Q: The target is a DUF5071 domain-containing protein from Hyphomicrobiales, possibly a single domain of it: MIDVKGLIPRDKHDLDAVTTIQEAGYPAIAPILDELMEWTADGNWPVAHPLARFLSTLGRPIIEPVLRVLRGDDPTFKYFCLVTIVSALPVDVLKALESDLRRLAVNPSRWDKAEGVHEEAEAALLRLRS

The starting binder is a nanobody, numbered sequentially rather than by an antibody scheme: EVQVVESGGGLVQPGGSLRLSCAASGFTFDVDDTSIAWYRQAPGNQHERVAIIFGQGFTFYPDSVKGRFTISRDNAKNTGYLQMNSLKSEDTAVYYCARRVSGSRGTPAKYYWGQGTQVTVSS

Backbone model:
Amino acid sequence: MIDVKGLIPRDKHDLDAVTTIQEAGYPAIAPILDELMEWTADGNWPVAHPLARFLSTLGRPIIEPVLRVLRGDDPTFKYFCLVTIVSALPVDVLKALESDLRRLAVNPSRWDKAEGVHEEAEAALLRLRS
Amino acid sequence: EVQVVESGGGLVQPGGSLRLSCAASGFTFDVDDTSIAWYRQAPGNQHERVAIIFGQGFTFYPDSVKGRFTISRDNAKNTGYLQMNSLKSEDTAVYYCARRVSGSRGTPAKYYWGQGTQVTVSS
């Protein structure tokens, strides 16, 4: 009956879905990982913070979804991803993001800079150097 | 019609404090759909965000103001606040409140801006 696609939150308030996702864990939710990442695109959504917290625990599987955000065009999504998911990654996982973090820190777009994306990228890079 | 109005700016000595207010009228905000942010701009500089509070109450600050600035909201009064302590001359700027109303997934958010309030930190 319930497959993993049925776990995708139905709307921004679907906190029961987030609980079920947390209980199912990785790798069970691997087929819907991109959909779950998209539900973290707006920090105002009630599902966004608890889902981001869960996604930050996955280790290497979260690298490619995070890279897609950091390489995208949504500064608010980038900022939220940096302060919730990236900030919680272990250093060995964080290393996989290093070149993209350097790009954001050194060469931010105007909108990335206005949202503080460059400062959070610098904070992450500092963790790699210590 | 929608209005966002900042207040509380002024002239203050270094080390002083100010409290900015951001009052909105003309629409009802859904707490879950709305964040409040404060931006500042000094002459010749790009806007920078100095505080944001999301609908669920989470707050974030850049390192330049962390520990000195505190954003808060009173949803019953449809008002956001920025408490600024330990002010420095480099905090001198026009401060703007922005209200961001979130869209559905795939739909752009909508921004409402105030006109700005001047903060001057002068020895």

What does the site look like?

A: The target's loops supply K12, H13 and the stretch from D42 to P46. Its helices add acidic E38 and E115 and hydrophobic Y79, F80 and V83. All structures and binding effects here are computed, not measured.

Q: Would F to M at position 60, in CDR2, hurt the binder's grip?

A: Yes, it is predicted to weaken binding. The ring rests against the target's H49, Y79 and V83, whereas methionine only grazes V83. The binder shifts, and its framework loses hydrogen bonds to target R110 and A114.

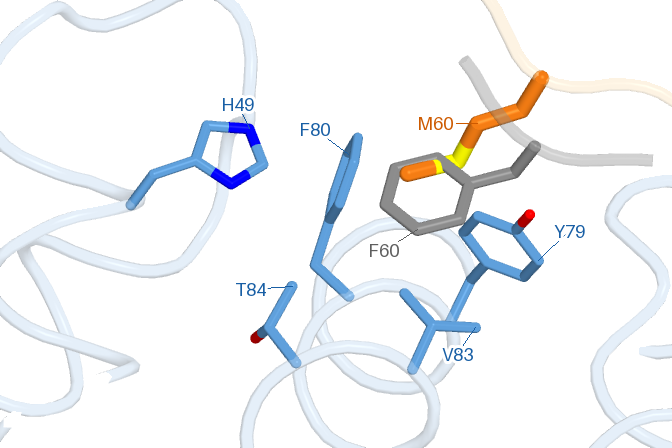
F to M at position 60, with the old side chain gray, the new one orange, and target H49, Y79, F80, V83 and T84 blue. Throughout, dashed lines are the polar contacts of just the one model drawn; the text goes by what most predictions agree on, which may be fewer bonds.

Q: Does F to L at position 54 push affinity up or down?

A: Up, in the model, so this candidate becomes the baseline. This CDR2 residue keeps its contact with target G43 and trades N44 for F80, which may suit a smaller hydrophobic group. Elsewhere, packing on target H13 and P46 gives way to new hydrogen bonds with N44 and a salt bridge with E38.

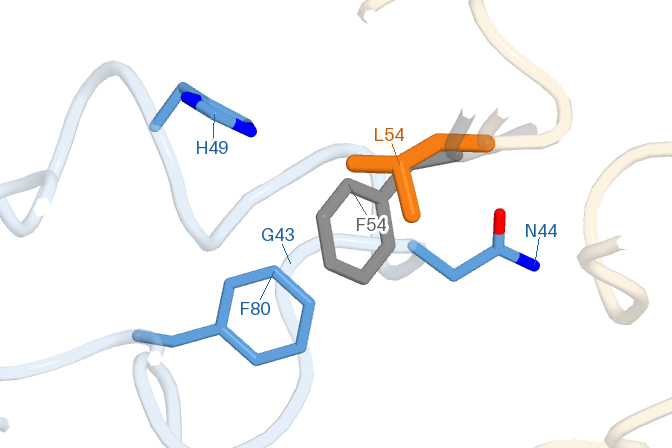
F to L at position 54, beside target G43, N44, H49 and F80.

Q: Would S to G at position 35 be preferred over the baseline?

A: No, neither is expected to bind better. Both residues only brush target N44 from CDR1, and binder R49's lost packing against target E115 seems to cost little. Serine stays.

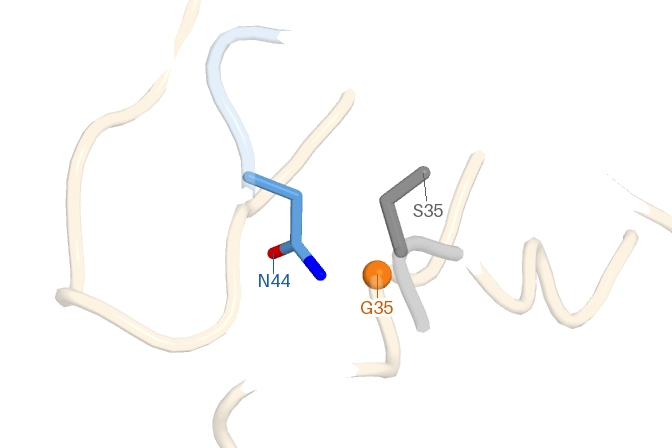
S to G at position 35, near target N44.

Q: What is your verdict on R to G at position 100?

A: Unfavourable; predicted binding drops sharply. This CDR3 arginine forms a salt bridge with target D42, and the candidate has no reliable placement. Glycine removes the charge and may also loosen the loop.

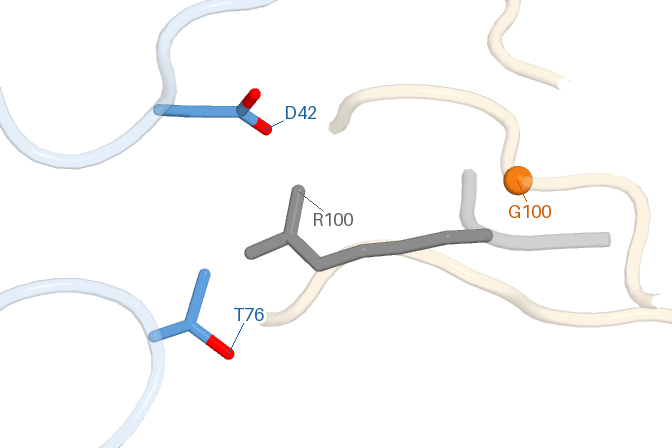
R to G at position 100, with target D42 and T76.

Q: True or false: T to S at position 34 would outperform the baseline.

A: False, it is predicted to underperform. Either residue makes only glancing contact with target N44, so the contacts don't explain it. Threonine's methyl group might help shape CDR1.

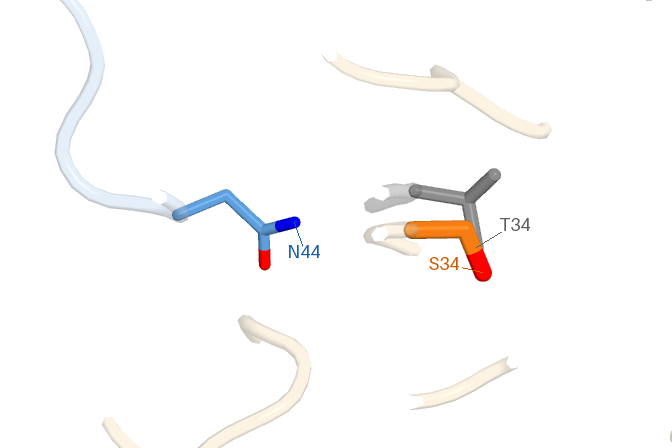
T to S at position 34, near target N44.

Q: Would swapping D to H at position 33 improve our hit?

A: No, the prediction is a large setback. The CDR1 aspartate has a salt bridge to target K12 and a backbone hydrogen bond with N44. Histidine is bulkier and lacks the negative charge, which may be why no convincing complex emerges.

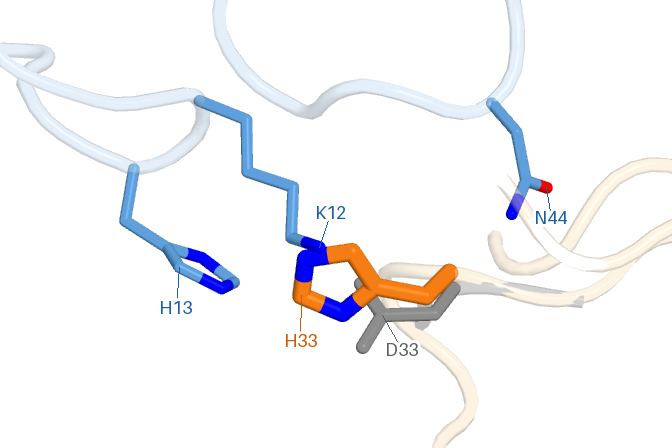
D to H at position 33, laid onto the baseline's pose, with target K12, H13 and N44.

Q: Would G to P at position 103 hurt the grip?

A: Yes, modelled binding is far weaker. This CDR3 glycine makes a backbone hydrogen bond with target W45, and with proline the binder's placement becomes uncertain. Proline restricts the backbone and has no amide hydrogen, and either could disrupt the loop.

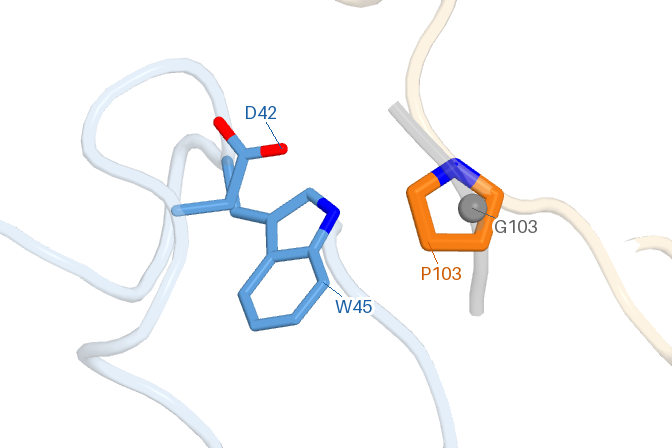
G to P at position 103, overlaid on the baseline's pose, with target D42 and W45.

Q: Which way does S to L at position 102 move affinity?

A: Down, steeply, by the prediction. Serine in CDR3 hydrogen-bonds to target D42, while the candidate finds no dependable binding position. Leucine cannot make that bond and probably crowds a polar spot.

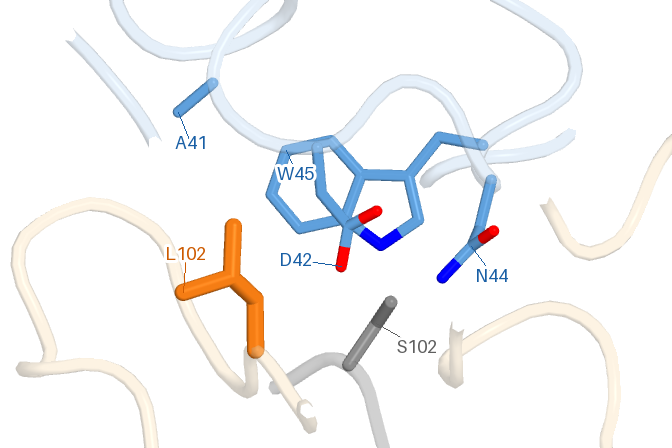
S to L at position 102, beside target A41, D42, N44 and W45.

Q: With binder L54 now in place, would F to M at position 60 be preferred?

A: No, the baseline is expected to bind far better. Its ring lies against target Y79 and V83, and with methionine the complex cannot be modelled confidently. A flexible chain seems a poor substitute for that flat surface.

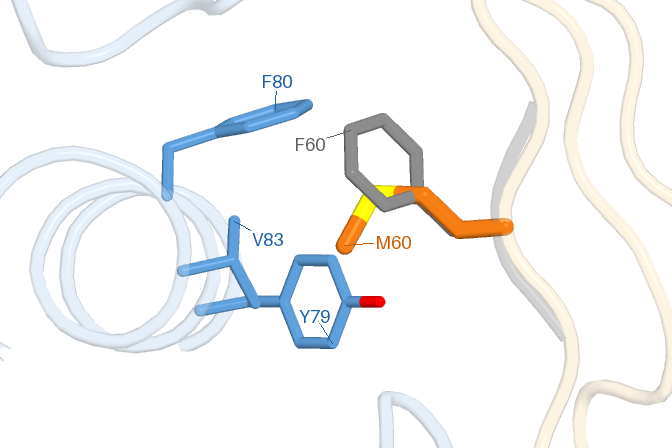
F to M at position 60, laid onto the baseline's pose, with target Y79, F80 and V83.

Q: What verdict would you give S to A at position 35?

A: Favourable; computed binding goes up, and alanine joins the baseline. The contacts don't show why: it still just skims target N44, binder R49 loses packing on target E115, and binder D63 comes near the like-charged target E119. Alanine may fit the nanobody's own fold better than serine or glycine.

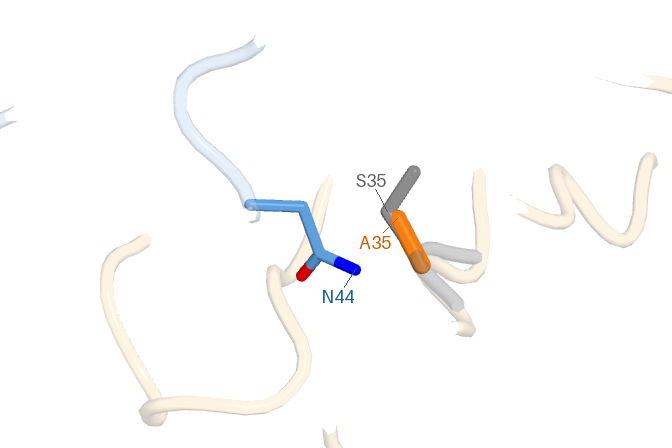
S to A at position 35, near target N44.

Q: True or false: L to Y at position 54 would beat the baseline.

A: False, they roughly tie in the prediction, so leucine stays. Both touch target G43 and N44, but tyrosine gives up F80. Elsewhere, new packing on target P46, T76 and W45 may offset lost backbone hydrogen bonds with N44 and E119.

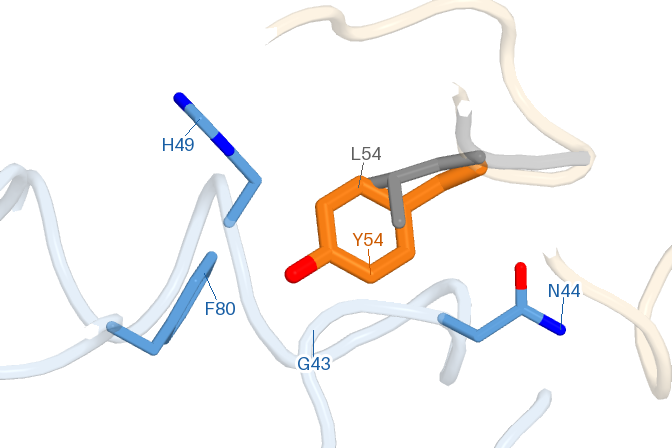
L to Y at position 54, beside target G43, N44, H49 and F80.

Q: Would switching Y to M at position 111 be an improvement?

A: No, a predicted setback. This CDR3 tyrosine lightly touches target T76 and E115, while methionine keeps no consistent contact. The ring may help support the edge of the interface.

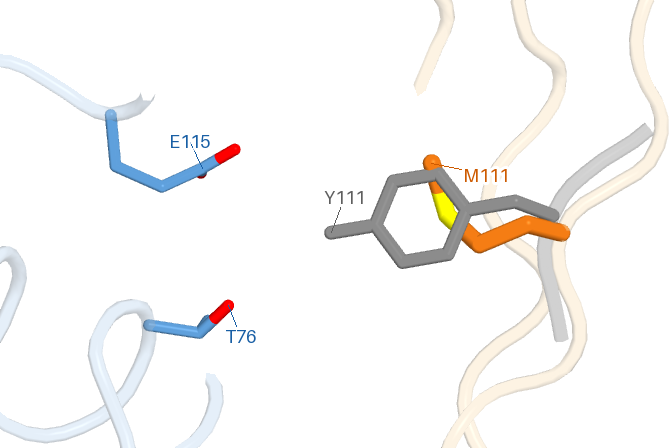
Y to M at position 111, with target T76 and E115.

Q: Would R to L at position 105 loosen the binder's hold?

A: Yes, binding is expected to weaken. Leucine preserves this CDR3 position's packing on target E38 and W39 and adds W45, but loses the salt bridge to E38. The charge seems worth more than the extra packing.

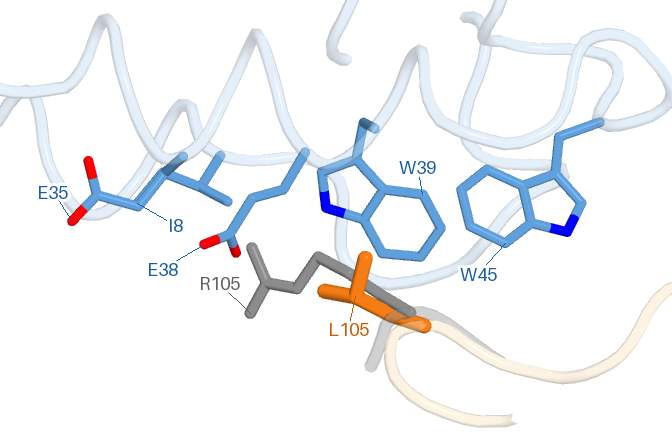
R to L at position 105, among target I8, E35, E38, W39 and W45.

Q: Does Y to F at position 111 send affinity up or down?

A: Down, by a large computed margin. The light contacts with target T76 and E115 disappear. Only a hydroxyl is removed, and methionine lacks it too, so that group probably matters, though such faint contacts don't explain the size of the loss.

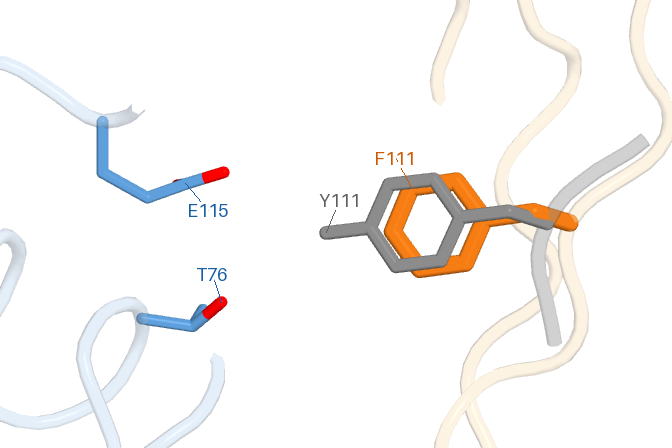
Y to F at position 111, with target T76 and E115.

Q: Would you prefer F to Y at position 60 over the baseline?

A: Yes, it is predicted to bind better and becomes the baseline. Tyrosine keeps the ring against target Y79 and V83, adds F80 and hydrogen-bonds to H49. Binder R105 also gains contact with target W45. A hydroxyl-bearing ring seems to suit this hydrophobic patch with its polar rim.

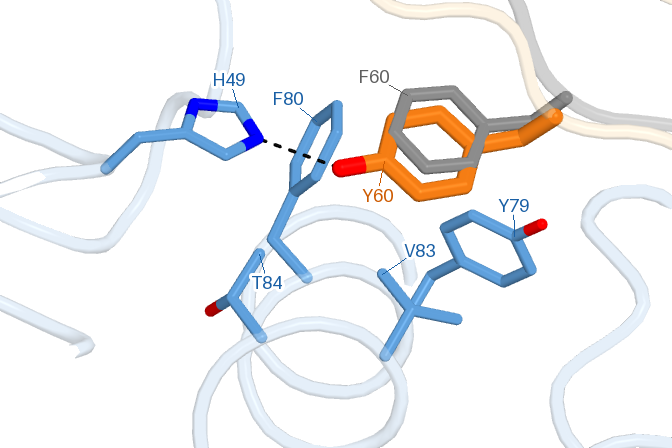
F to Y at position 60, beside target H49, Y79, F80, V83 and T84.

Q: What is the verdict on D to I at position 33?

A: Unfavourable; modelled binding falls a long way. Isoleucine keeps the backbone hydrogen bond with target N44 and touches K12, but cannot pair with its charge. Binder D32's bond to target N44 and binder R105's salt bridge also go. As with histidine, the missing negative charge is the likely cause.

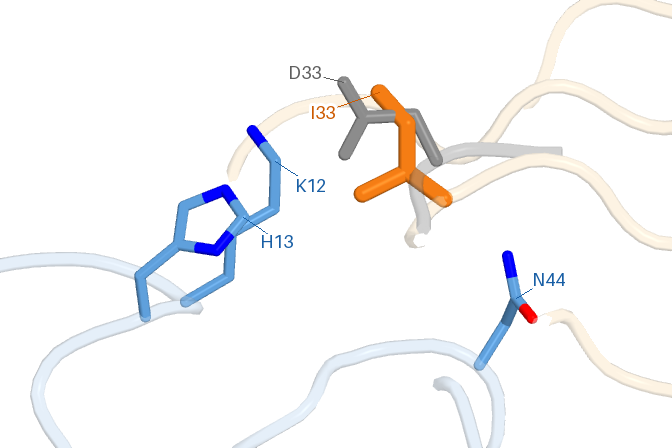
D to I at position 33, with target K12, H13 and N44.

Q: Which design comes out best overall?

A: The one with three mutations: S to A at position 35, F to L at position 54 and F to Y at position 60. It is predicted to bind far better than the start, with a confidently modelled interface. Its sequence is: EVQVVESGGGLVQPGGSLRLSCAASGFTFDVDDTAIAWYRQAPGNQHERVAIILGQGFTYYPDSVKGRFTISRDNAKNTGYLQMNSLKSEDTAVYYCARRVSGSRGTPAKYYWGQGTQVTVSS

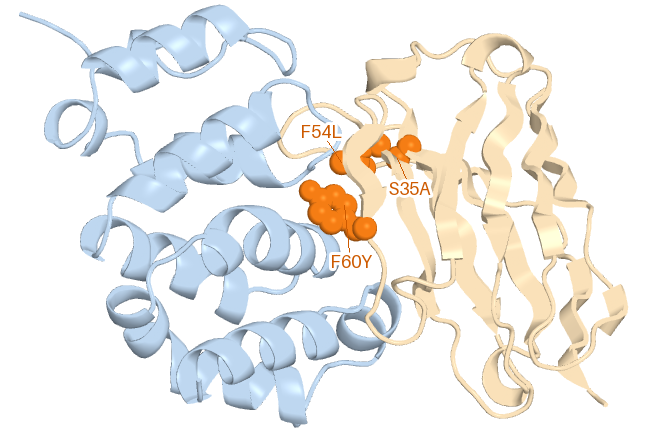
The whole final complex, with the target pale blue, the binder pale orange and the side chains that differ from the start as orange spheres.

Q: What does this target want from a binder?

A: The predictions favour matched charges: binder D33 with target K12, binder R100 with target D42, and binder R105 with target E38. They also favour the binder's small S102 and G103, which hydrogen-bond to the target's loop from D42 to W45. Framework Y39 and R49 engage target E115, though no candidate tests them.

For packing, they favour tyrosine at binder position 60 and leucine at 54, where tyrosine does about as well. Binder T34, A35 and Y111 are preferred for less clear reasons. The changes to avoid are removing those paired charges, putting bulk at 102 or proline at 103, and giving up the ring at 60 or the hydroxyl at 111.